# Reshaping a helical minibinder against a DjlA domain protein

The starting design is an 81-residue minibinder that lays two helices against its target, a co-chaperone DjlA N-terminal domain-containing protein from Thermoplasmata. Every structure and outcome here is a computer prediction, not a measurement.

Target: MTQFDDICKEFEQLDPATFGAILREKSASVLSALSAITEDEETGAQVFLDFILMSMAADGKLAEAEFNLIKPGLEAFMGQEVPFEEAKRIFNKLQLNTNENKNVVDFMVDLLGQVSPQMKIDIITVCMLICAVDGRISGKEKAWIRQLIAE

Starting binder: NEEEEEEKDFLFILFLFKPLIKVLIKQIIKLSKKKDEESKKKIKKYKEAAKILLNQLIDFTSDEDIKKILKDMIEVVDKLN

Predicted structure:
Amino acid sequence: MTQFDDICKEFEQLDPATFGAILREKSASVLSALSAITEDEETGAQVFLDFILMSMAADGKLAEAEFNLIKPGLEAFMGQEVPFEEAKRIFNKLQLNTNENKNVVDFMVDLLGQVSPQMKIDIITVCMLICAVDGRISGKEKAWIRQLIAE
Amino acid sequence: NEEEEEEKDFLFILFLFKPLIKVLIKQIIKLSKKKDEESKKKIKKYKEAAKILLNQLIDFTSDEDIKKILKDMIEVVDKLN
Repeated sequence: MTQFDDICKEFEQLDPATFGAILREKSASVLSALSAITEDEETGAQVFLDFILMSMAADGKLAEAEFNLIKPGLEAFMGQEVPFEEAKRIFNKLQLNTNENKNVVDFMVDLLGQVSPQMKIDIITVCMLICAVDGRISGKEKAWIRQLIAE
Repeated sequence: NEEEEEEKDFLFILFLFKPLIKVLIKQIIKLSKKKDEESKKKIKKYKEAAKILLNQLIDFTSDEDIKKILKDMIEVVDKLN
């Protein structure tokens, strides 16, 4: 509890260069594991993007700063532009309640946990970095991350 | 127009959910070869997740032929073990 709050503060206070380096390193680690699990690098990358997007929308709000972190990758996979307002509209139409969202996210965490406990830590680190992109991890985001850790 | 927007929205969410559904089905089939209680619990969870994603796809389209295909897929998922 106190240790988790300290870790959140560390992520909120990262300088931009360190933030970017950690995000890149942990994303590459998770992508490699997903590529191995799916036996297809493209499918692995798509699953990673889906996990990130659903994590960003977990509290019912898709923030533009968070979306902009993955926008170039998403557009490259789709082969077309994806404006934030279109993504926001679509995610607002998703009528997933908290239990339904949890079930889908739990599958993804279980999938990565099959590789190793370190991989579960790596994906949770990516989620925390994305949540901290505007300098603060909200109370709703902390509660959601604690749920991911407990699973 | 509204019809074009609906089609674009469906294709976008299909792009996101199709790979997840594929991986879920593959994992269910893989787990079904095991016979322990942990695997049975995971199969139940993964079936529920797959049906959640398929139902969201159904909600994003008004095309009755597509809805029937998606509903048939839900029935297939229910029968996996």

On binder helix 1, F12, F15 and L16 meet a hydrophobic patch around target L74, F77 and F91, while E5 and D9 form salt bridges with target R89. Binder helix 2 runs past target F107, V104 and L94. Each trial makes replacements in the incumbent, the best design so far, and is compared with it.

## Trial 1: L24Y

What happens when a helix 1 leucine becomes tyrosine?

Prediction: a gain, making this the incumbent. Binder L24 touches only target F107. Tyrosine also reaches target V104, M108 and L111 and hydrogen-bonds to the backbone of V104 and M108, so it probably helps as both a larger surface and a polar anchor.

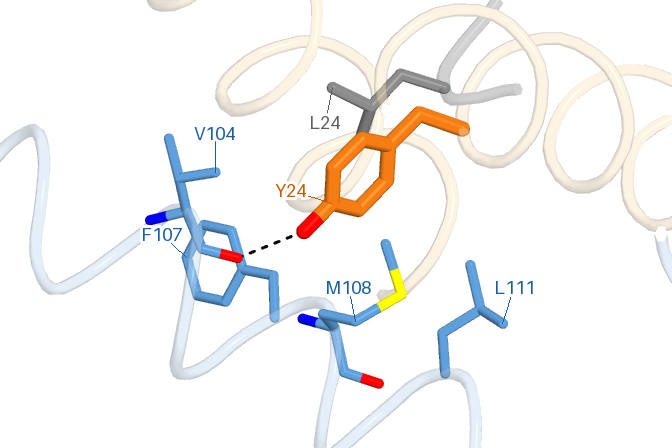
L24Y beside target V104, F107, M108 and L111, with the old side chain gray, the new one orange and target residues blue. Only one of the repeated predictions is pictured each time, with dashes for its possible hydrogen bonds; the text follows the consensus of the predictions, so the two can differ.

## Trial 2: E5R, L16F, Y24L, K45R

How does restoring leucine 24 fare alongside a phenylalanine and two arginines?

Prediction: the set is expected to hurt. Binder position 24 loses its hydrogen bonds, R5 turns a salt bridge with target R89 into a like-charge encounter, and F16 leaves target M54 and F91. Binder R45 pairs with target D110, apparently too little compensation.

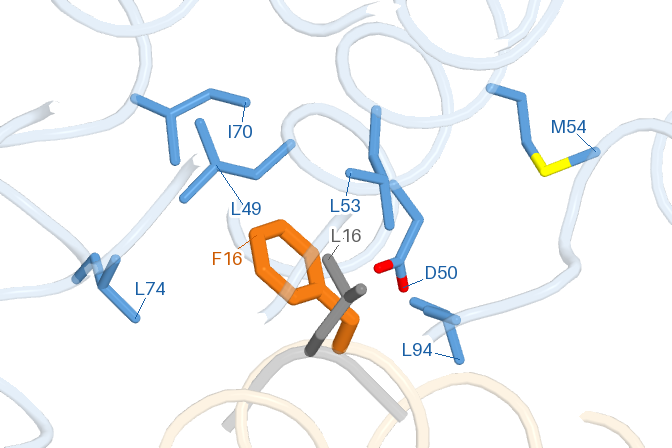
L16F among target D50, L53, M54 and I70.

## Trial 3: E5K, I13V, L16F, K45R

What if Y24 stays, with lysine at 5 and valine at 13?

Prediction: a large loss. Binder K5 also brings positive charge near target R89, the shorter V13 drops target I90, and F16 again leaves target M54 and F91. Repulsion and thinner packing may both contribute.

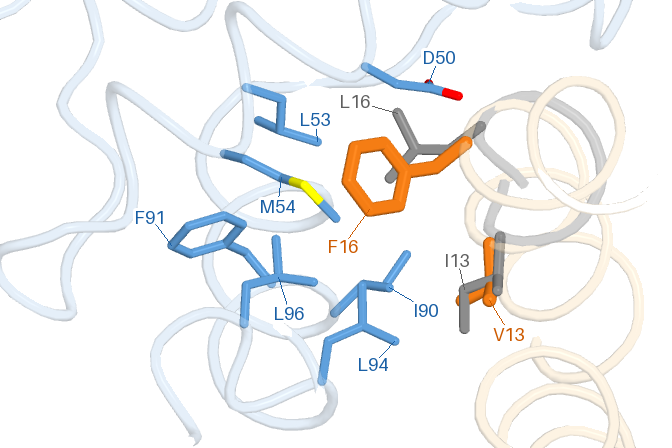
L16F and I13V near target D50, L53, M54, I90 and L94.

## Trial 4: L11H, F12W, K42A, L53I

How do two ring substitutions on helix 1 combine with changes on helix 2?

Prediction: they are computed to be strongly unfavorable. Binder H11 gives up leucine's hold on target F77 and M78, and W12 gains target L53 but loses A87 and F91. Binder A42 cannot keep the salt bridge to target D110, while I53 still meets target V104. No single cause is isolated.

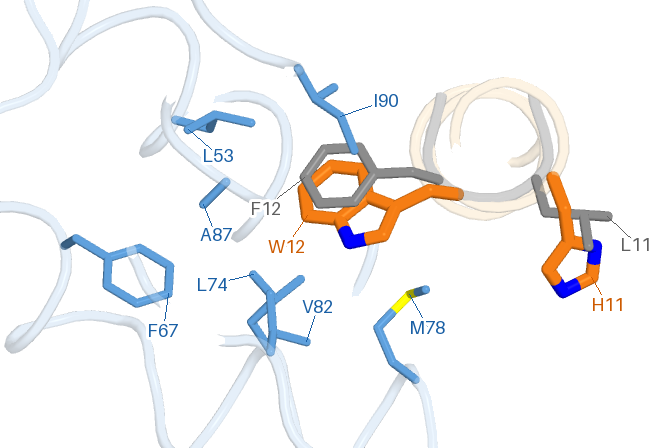
F12W and L11H near target L53, L74, M78, V82 and I90.

## Trial 5: Q56Y

What does an aromatic ring do in place of glutamine 56?

Prediction: it is expected to hurt badly. The binder trades a hydrogen bond with target N101 for one to the backbone of N97, plus contact with L94 and E100. Binder L16 and L20 both lose target M54, suggesting that in this design the ring disturbs the seating of helix 1.

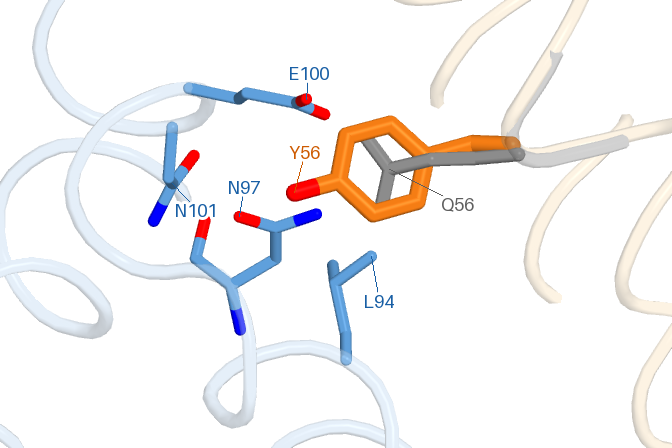
Q56Y beside target L94, N97, E100 and N101.

## Trial 6: F15W, L31T, Y46R, E48R

What follows from tryptophan at 15, threonine at 31 and two arginines on helix 2?

Prediction: a loss. Binder R46 keeps target F107 but lacks tyrosine's hydrogen bonds to D110, L111 and Q114. Binder R48 loses the hydrogen bond to target N103, W15 loses target Q46, and position 31 had little contact to begin with. The missing hydrogen bonds are a plausible cause.

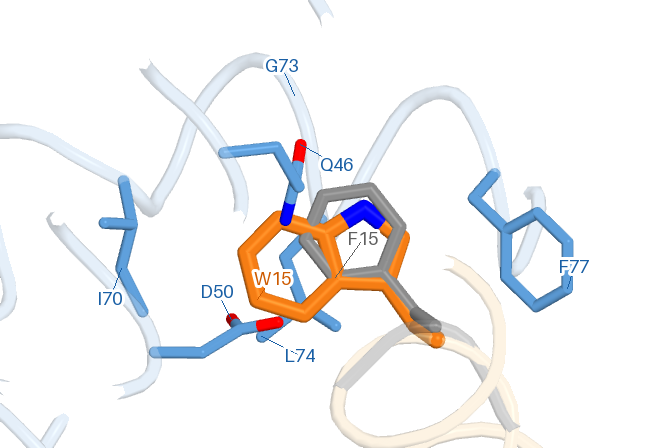
F15W near target Q46, I70, G73, L74 and F77.

## Trial 7: I13M, K42E, E48Y, L53G

How does a charge reversal fare with new methionine, tyrosine and glycine residues?

Prediction: the combination is computed to be very unfavorable. Binder E42 forfeits the salt bridge to target D110, M13 loses target I90, and Y48 only grazes the surface. Binder G53 has no side chain to offer target V104, and glycine may also weaken the helix.

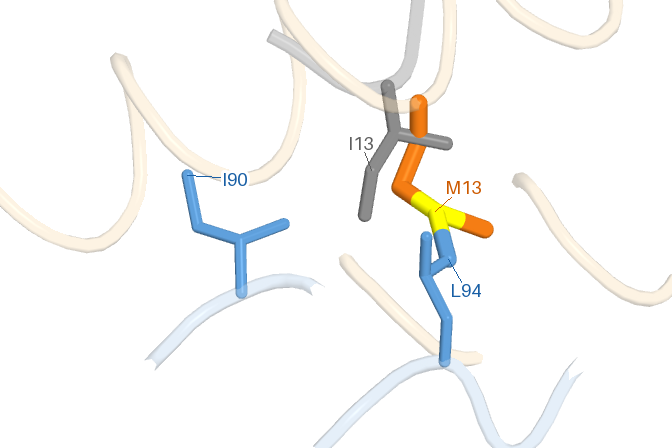
I13M beside target I90 and L94.

## Trial 8: L16F

What does phenylalanine at 16 do on its own?

Prediction: it is expected to hurt. The ring keeps target D50 and F91 and adds L53 and I70, but binder positions 16 and 20 both lose target M54. With these neighbors, the extra bulk seems to shift the packing without improving it.

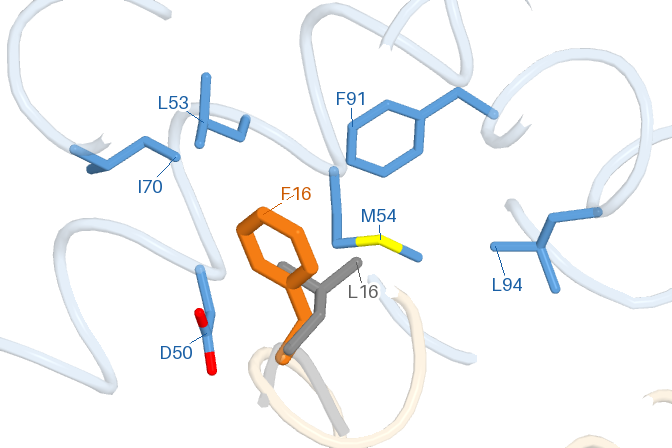
L16F among target D50, L53, M54, I70 and F91.

## Trial 9: F15N, P19Y, Y46S, I52T

What if three hydrophobic or aromatic residues turn small and polar, and proline becomes tyrosine?

Prediction: a large loss, with no reliable bound arrangement to inspect. In the incumbent, binder F15 lies against target L74 and F77, P19 against Q46, Y46 against F107 and I52 against V104. Altering supports on both helices at once may be too disruptive.

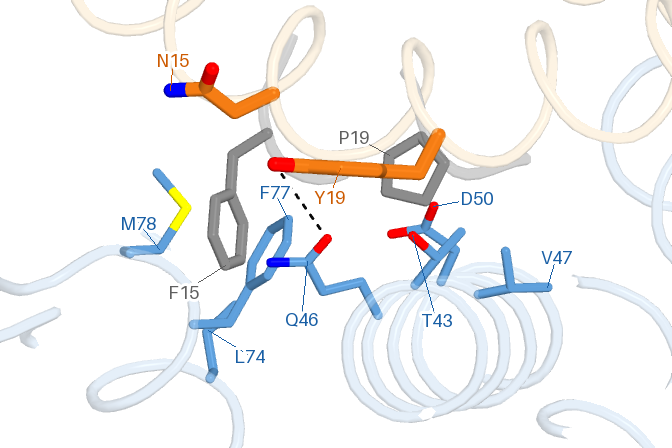
F15N and P19Y with target Q46, L74, F77 and M78.

## Trial 10: I52T

How does threonine at 52 fare alone?

Prediction: it is computed to be unfavorable. Binder I52 rests against target E100 and V104, whereas the smaller, more polar threonine makes no lasting contact here. The salt bridge from binder K42 to target D110 also disappears, hinting at a looser helix 2.

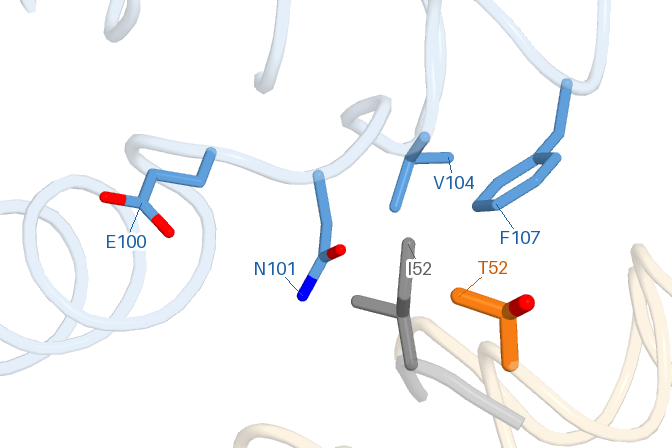
I52T near target E100, N101, V104 and F107.

## Trial 11: L16F, F17H, V23L, Y24I

What happens when two neighboring pairs on helix 1 change together?

Prediction: the group is expected to help, and all four replacements enter the incumbent. Binder F16 now sits differently, against target Q46, L49, D50, L74, F77 and M78. Binder H17 hydrogen-bonds to target D50, and L23 adds target T38 and F107, although I24 surrenders tyrosine's hydrogen bonds. Since L16F alone was a predicted loss, its new neighbors may let the ring settle better.

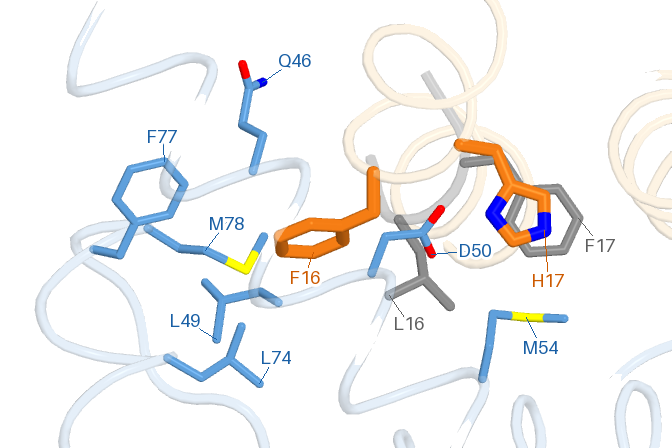
L16F and F17H among target Q46, L49, D50, M54, L74 and F77.

## Trial 12: D9S, F15I, L20R, A49G

How does arginine at 20 combine with three smaller side chains?

Prediction: a large loss, and the complex is too uncertain to read new contacts from. The replacements remove the aspartate that pairs with target R89, the ring against target F77 and the leucine against target F107. Arginine may fit that largely hydrophobic spot poorly, despite nearby target D50, but it is not tested alone.

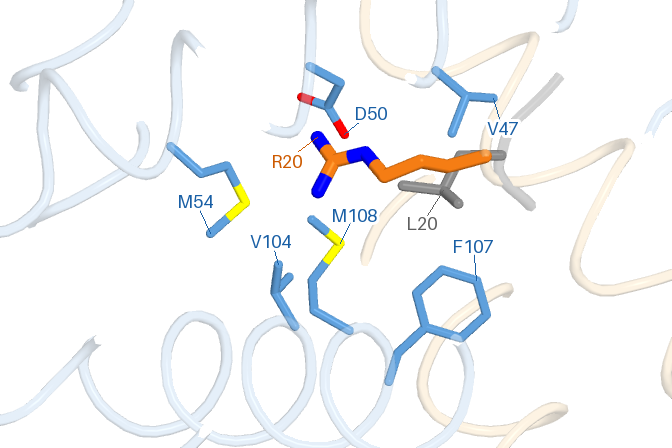
L20R with target V47, D50, M54, F107 and M108.

## Trial 13: F16M, Y46L, D59S, F60Y

What if two aromatic rings go, while positions 59 and 60 gain hydroxyls?

Prediction: this is computed to be unfavorable. Binder M16 loses target Q46, F77 and M78, and L46 cannot hydrogen-bond to target D110. Binder S59 keeps its backbone bond to target K93, and Y60 adds bonds to the backbone of target I90 and L94, which apparently fail to cover the losses.

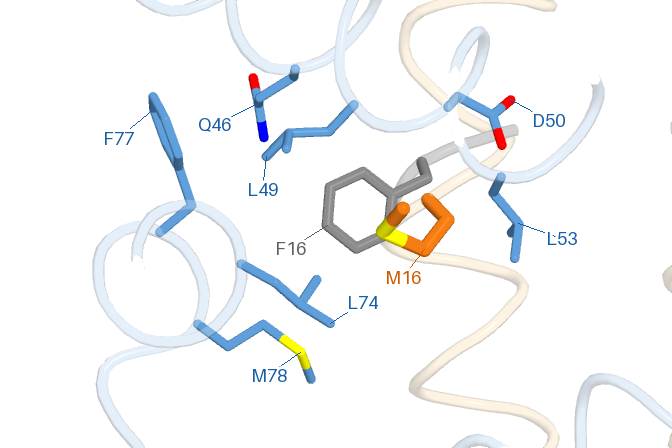
F16M among target Q46, L49, D50, L74, F77 and M78.

## Trial 14: E37K, K45R, I52T, Q56Y

How do four helix 2 replacements fare together?

Prediction: a gain, and this becomes the incumbent. Binder R45 bridges target D106 and D110, replacing a salt bridge to E151. Binder Y56 keeps the hydrogen bond to target N101, adds one to the backbone of L94 and reaches M54. Binder T52 holds target E100 and V104, while position 37 stays off the interface.

I52T and Q56Y were each predicted to hurt alone in an earlier incumbent. Threonine may make room for tyrosine, or the revised helix 1 may suit them; the trials cannot tell us which.

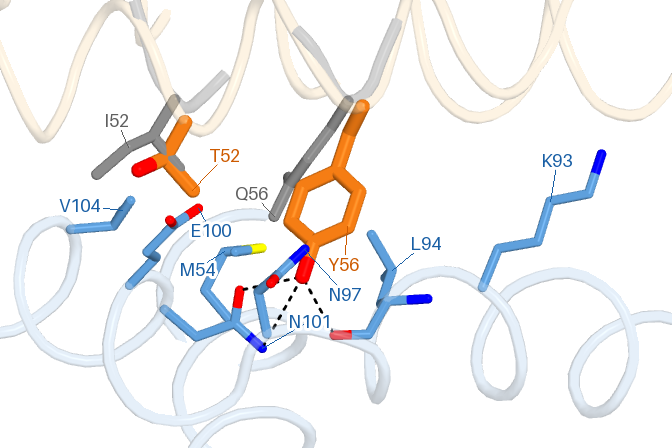
Q56Y and I52T near target M54, L94, E100, N101 and V104.

## Trial 15: F16M, I24V, L53M, Y56W

What do two methionines, a valine and a tryptophan bring?

Prediction: they are expected to hurt considerably. Binder W56 meets only target N97, abandoning tyrosine's hydrogen bonds and packing. Binder M16 loses target Q46, D50 and M78, and M53 loses target M54, while V24 retains F107. Both helices appear less well anchored.

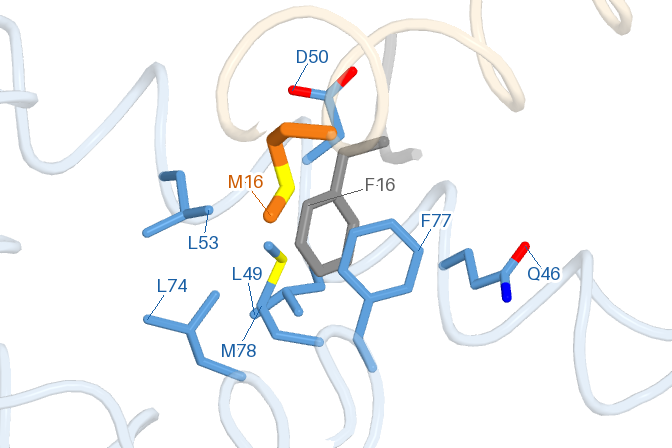
F16M among target Q46, L49, D50, L53, L74 and M78.

## Trial 16: P19E, E48D, A49L, F60W

What comes of enlarging positions 49 and 60, with acidic replacements at 19 and 48?

Prediction: a large loss. Binder L49 reaches target F107 and E19 reaches T43, but W60 loses target I90 and L94, and D48 stays out of contact. Binder T52 and L53 both leave target V104, so the added bulk may lift helix 2.

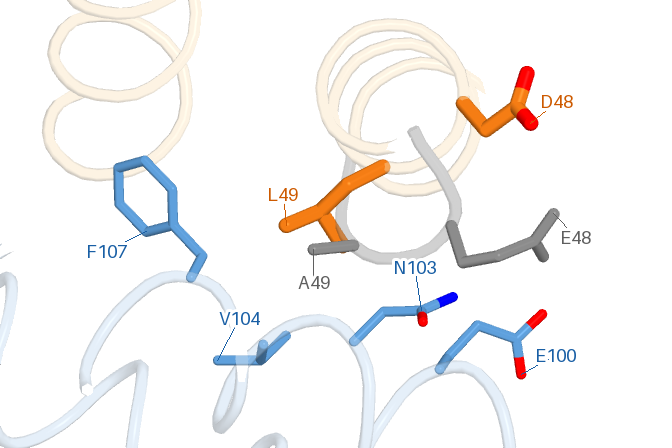
A49L and E48D near target E100, N103, V104 and F107.

## Trial 17: F12Y, F16Y, L23I, K42Q

What if two phenylalanines gain hydroxyls, alongside changes at 23 and 42?

Prediction: the set is computed to be unfavorable. Binder Y12 trades target M78 for V82, and Y16 loses target Q46, F77 and M78. Neither tyrosine gains a hydrogen bond to the target, suggesting that hydroxyls suit this oily patch poorly. Binder I23 keeps leucine's contacts, and position 42 remains marginal.

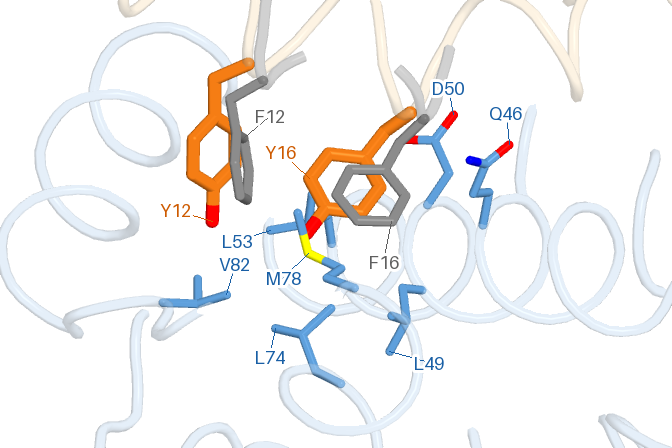
F16Y and F12Y near target L49, D50, L53, L74, M78 and V82.

## The resulting design

The overall best comes from trial 14. It carries L16F, F17H, V23L, L24I, E37K, K45R, I52T and Q56Y, and shows a large predicted gain over the start, with a confidently modelled interface.

Final binder: NEEEEEEKDFLFILFFHKPLIKLIIKQIIKLSKKKDKESKKKIKRYKEAAKTLLNYLIDFTSDEDIKKILKDMIEVVDKLN

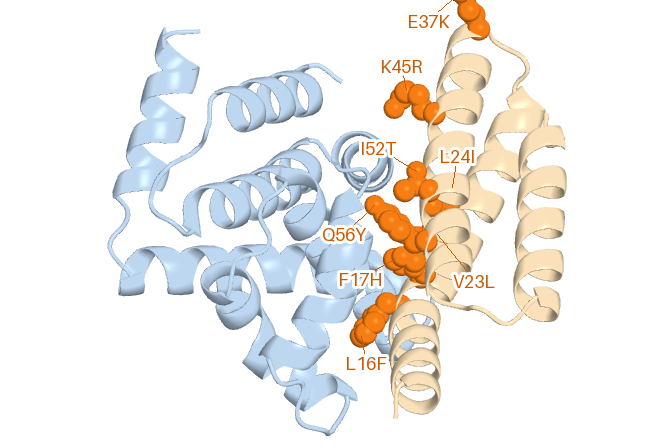
The final complex, with the target pale blue, the binder pale orange and side chains that differ from the start as orange spheres.

## What this target wants

The predictions favor hydrophobic packing edged with matched polar groups. On binder helix 1, phenylalanines at 12, 15 and 16 cover the patch around target L74, F77 and M78, with F16 favored only alongside the changes at 17, 23 and 24. Aliphatic residues at binder 20, 23 and 24 meet target F107, and I13 meets L94. Binder H17 hydrogen-bonds to target D50, and acidic E5 and D9 face target R89.

On binder helix 2, the favored design has R45 facing target D106 and D110, Y46 against F107, and small A49 and T52 beside L53 over target V104. Binder Y56 and F60 flank target L94.

The predictions disfavor sets that put positive charge near target R89, strip the rings from binder 15, 16 or 46, introduce glycine into helix 2, or place tryptophan at 12, 15, 56 or 60. These cautions come from combined replacements, and context matters: a side chain predicted to hurt alone can belong to a favorable group.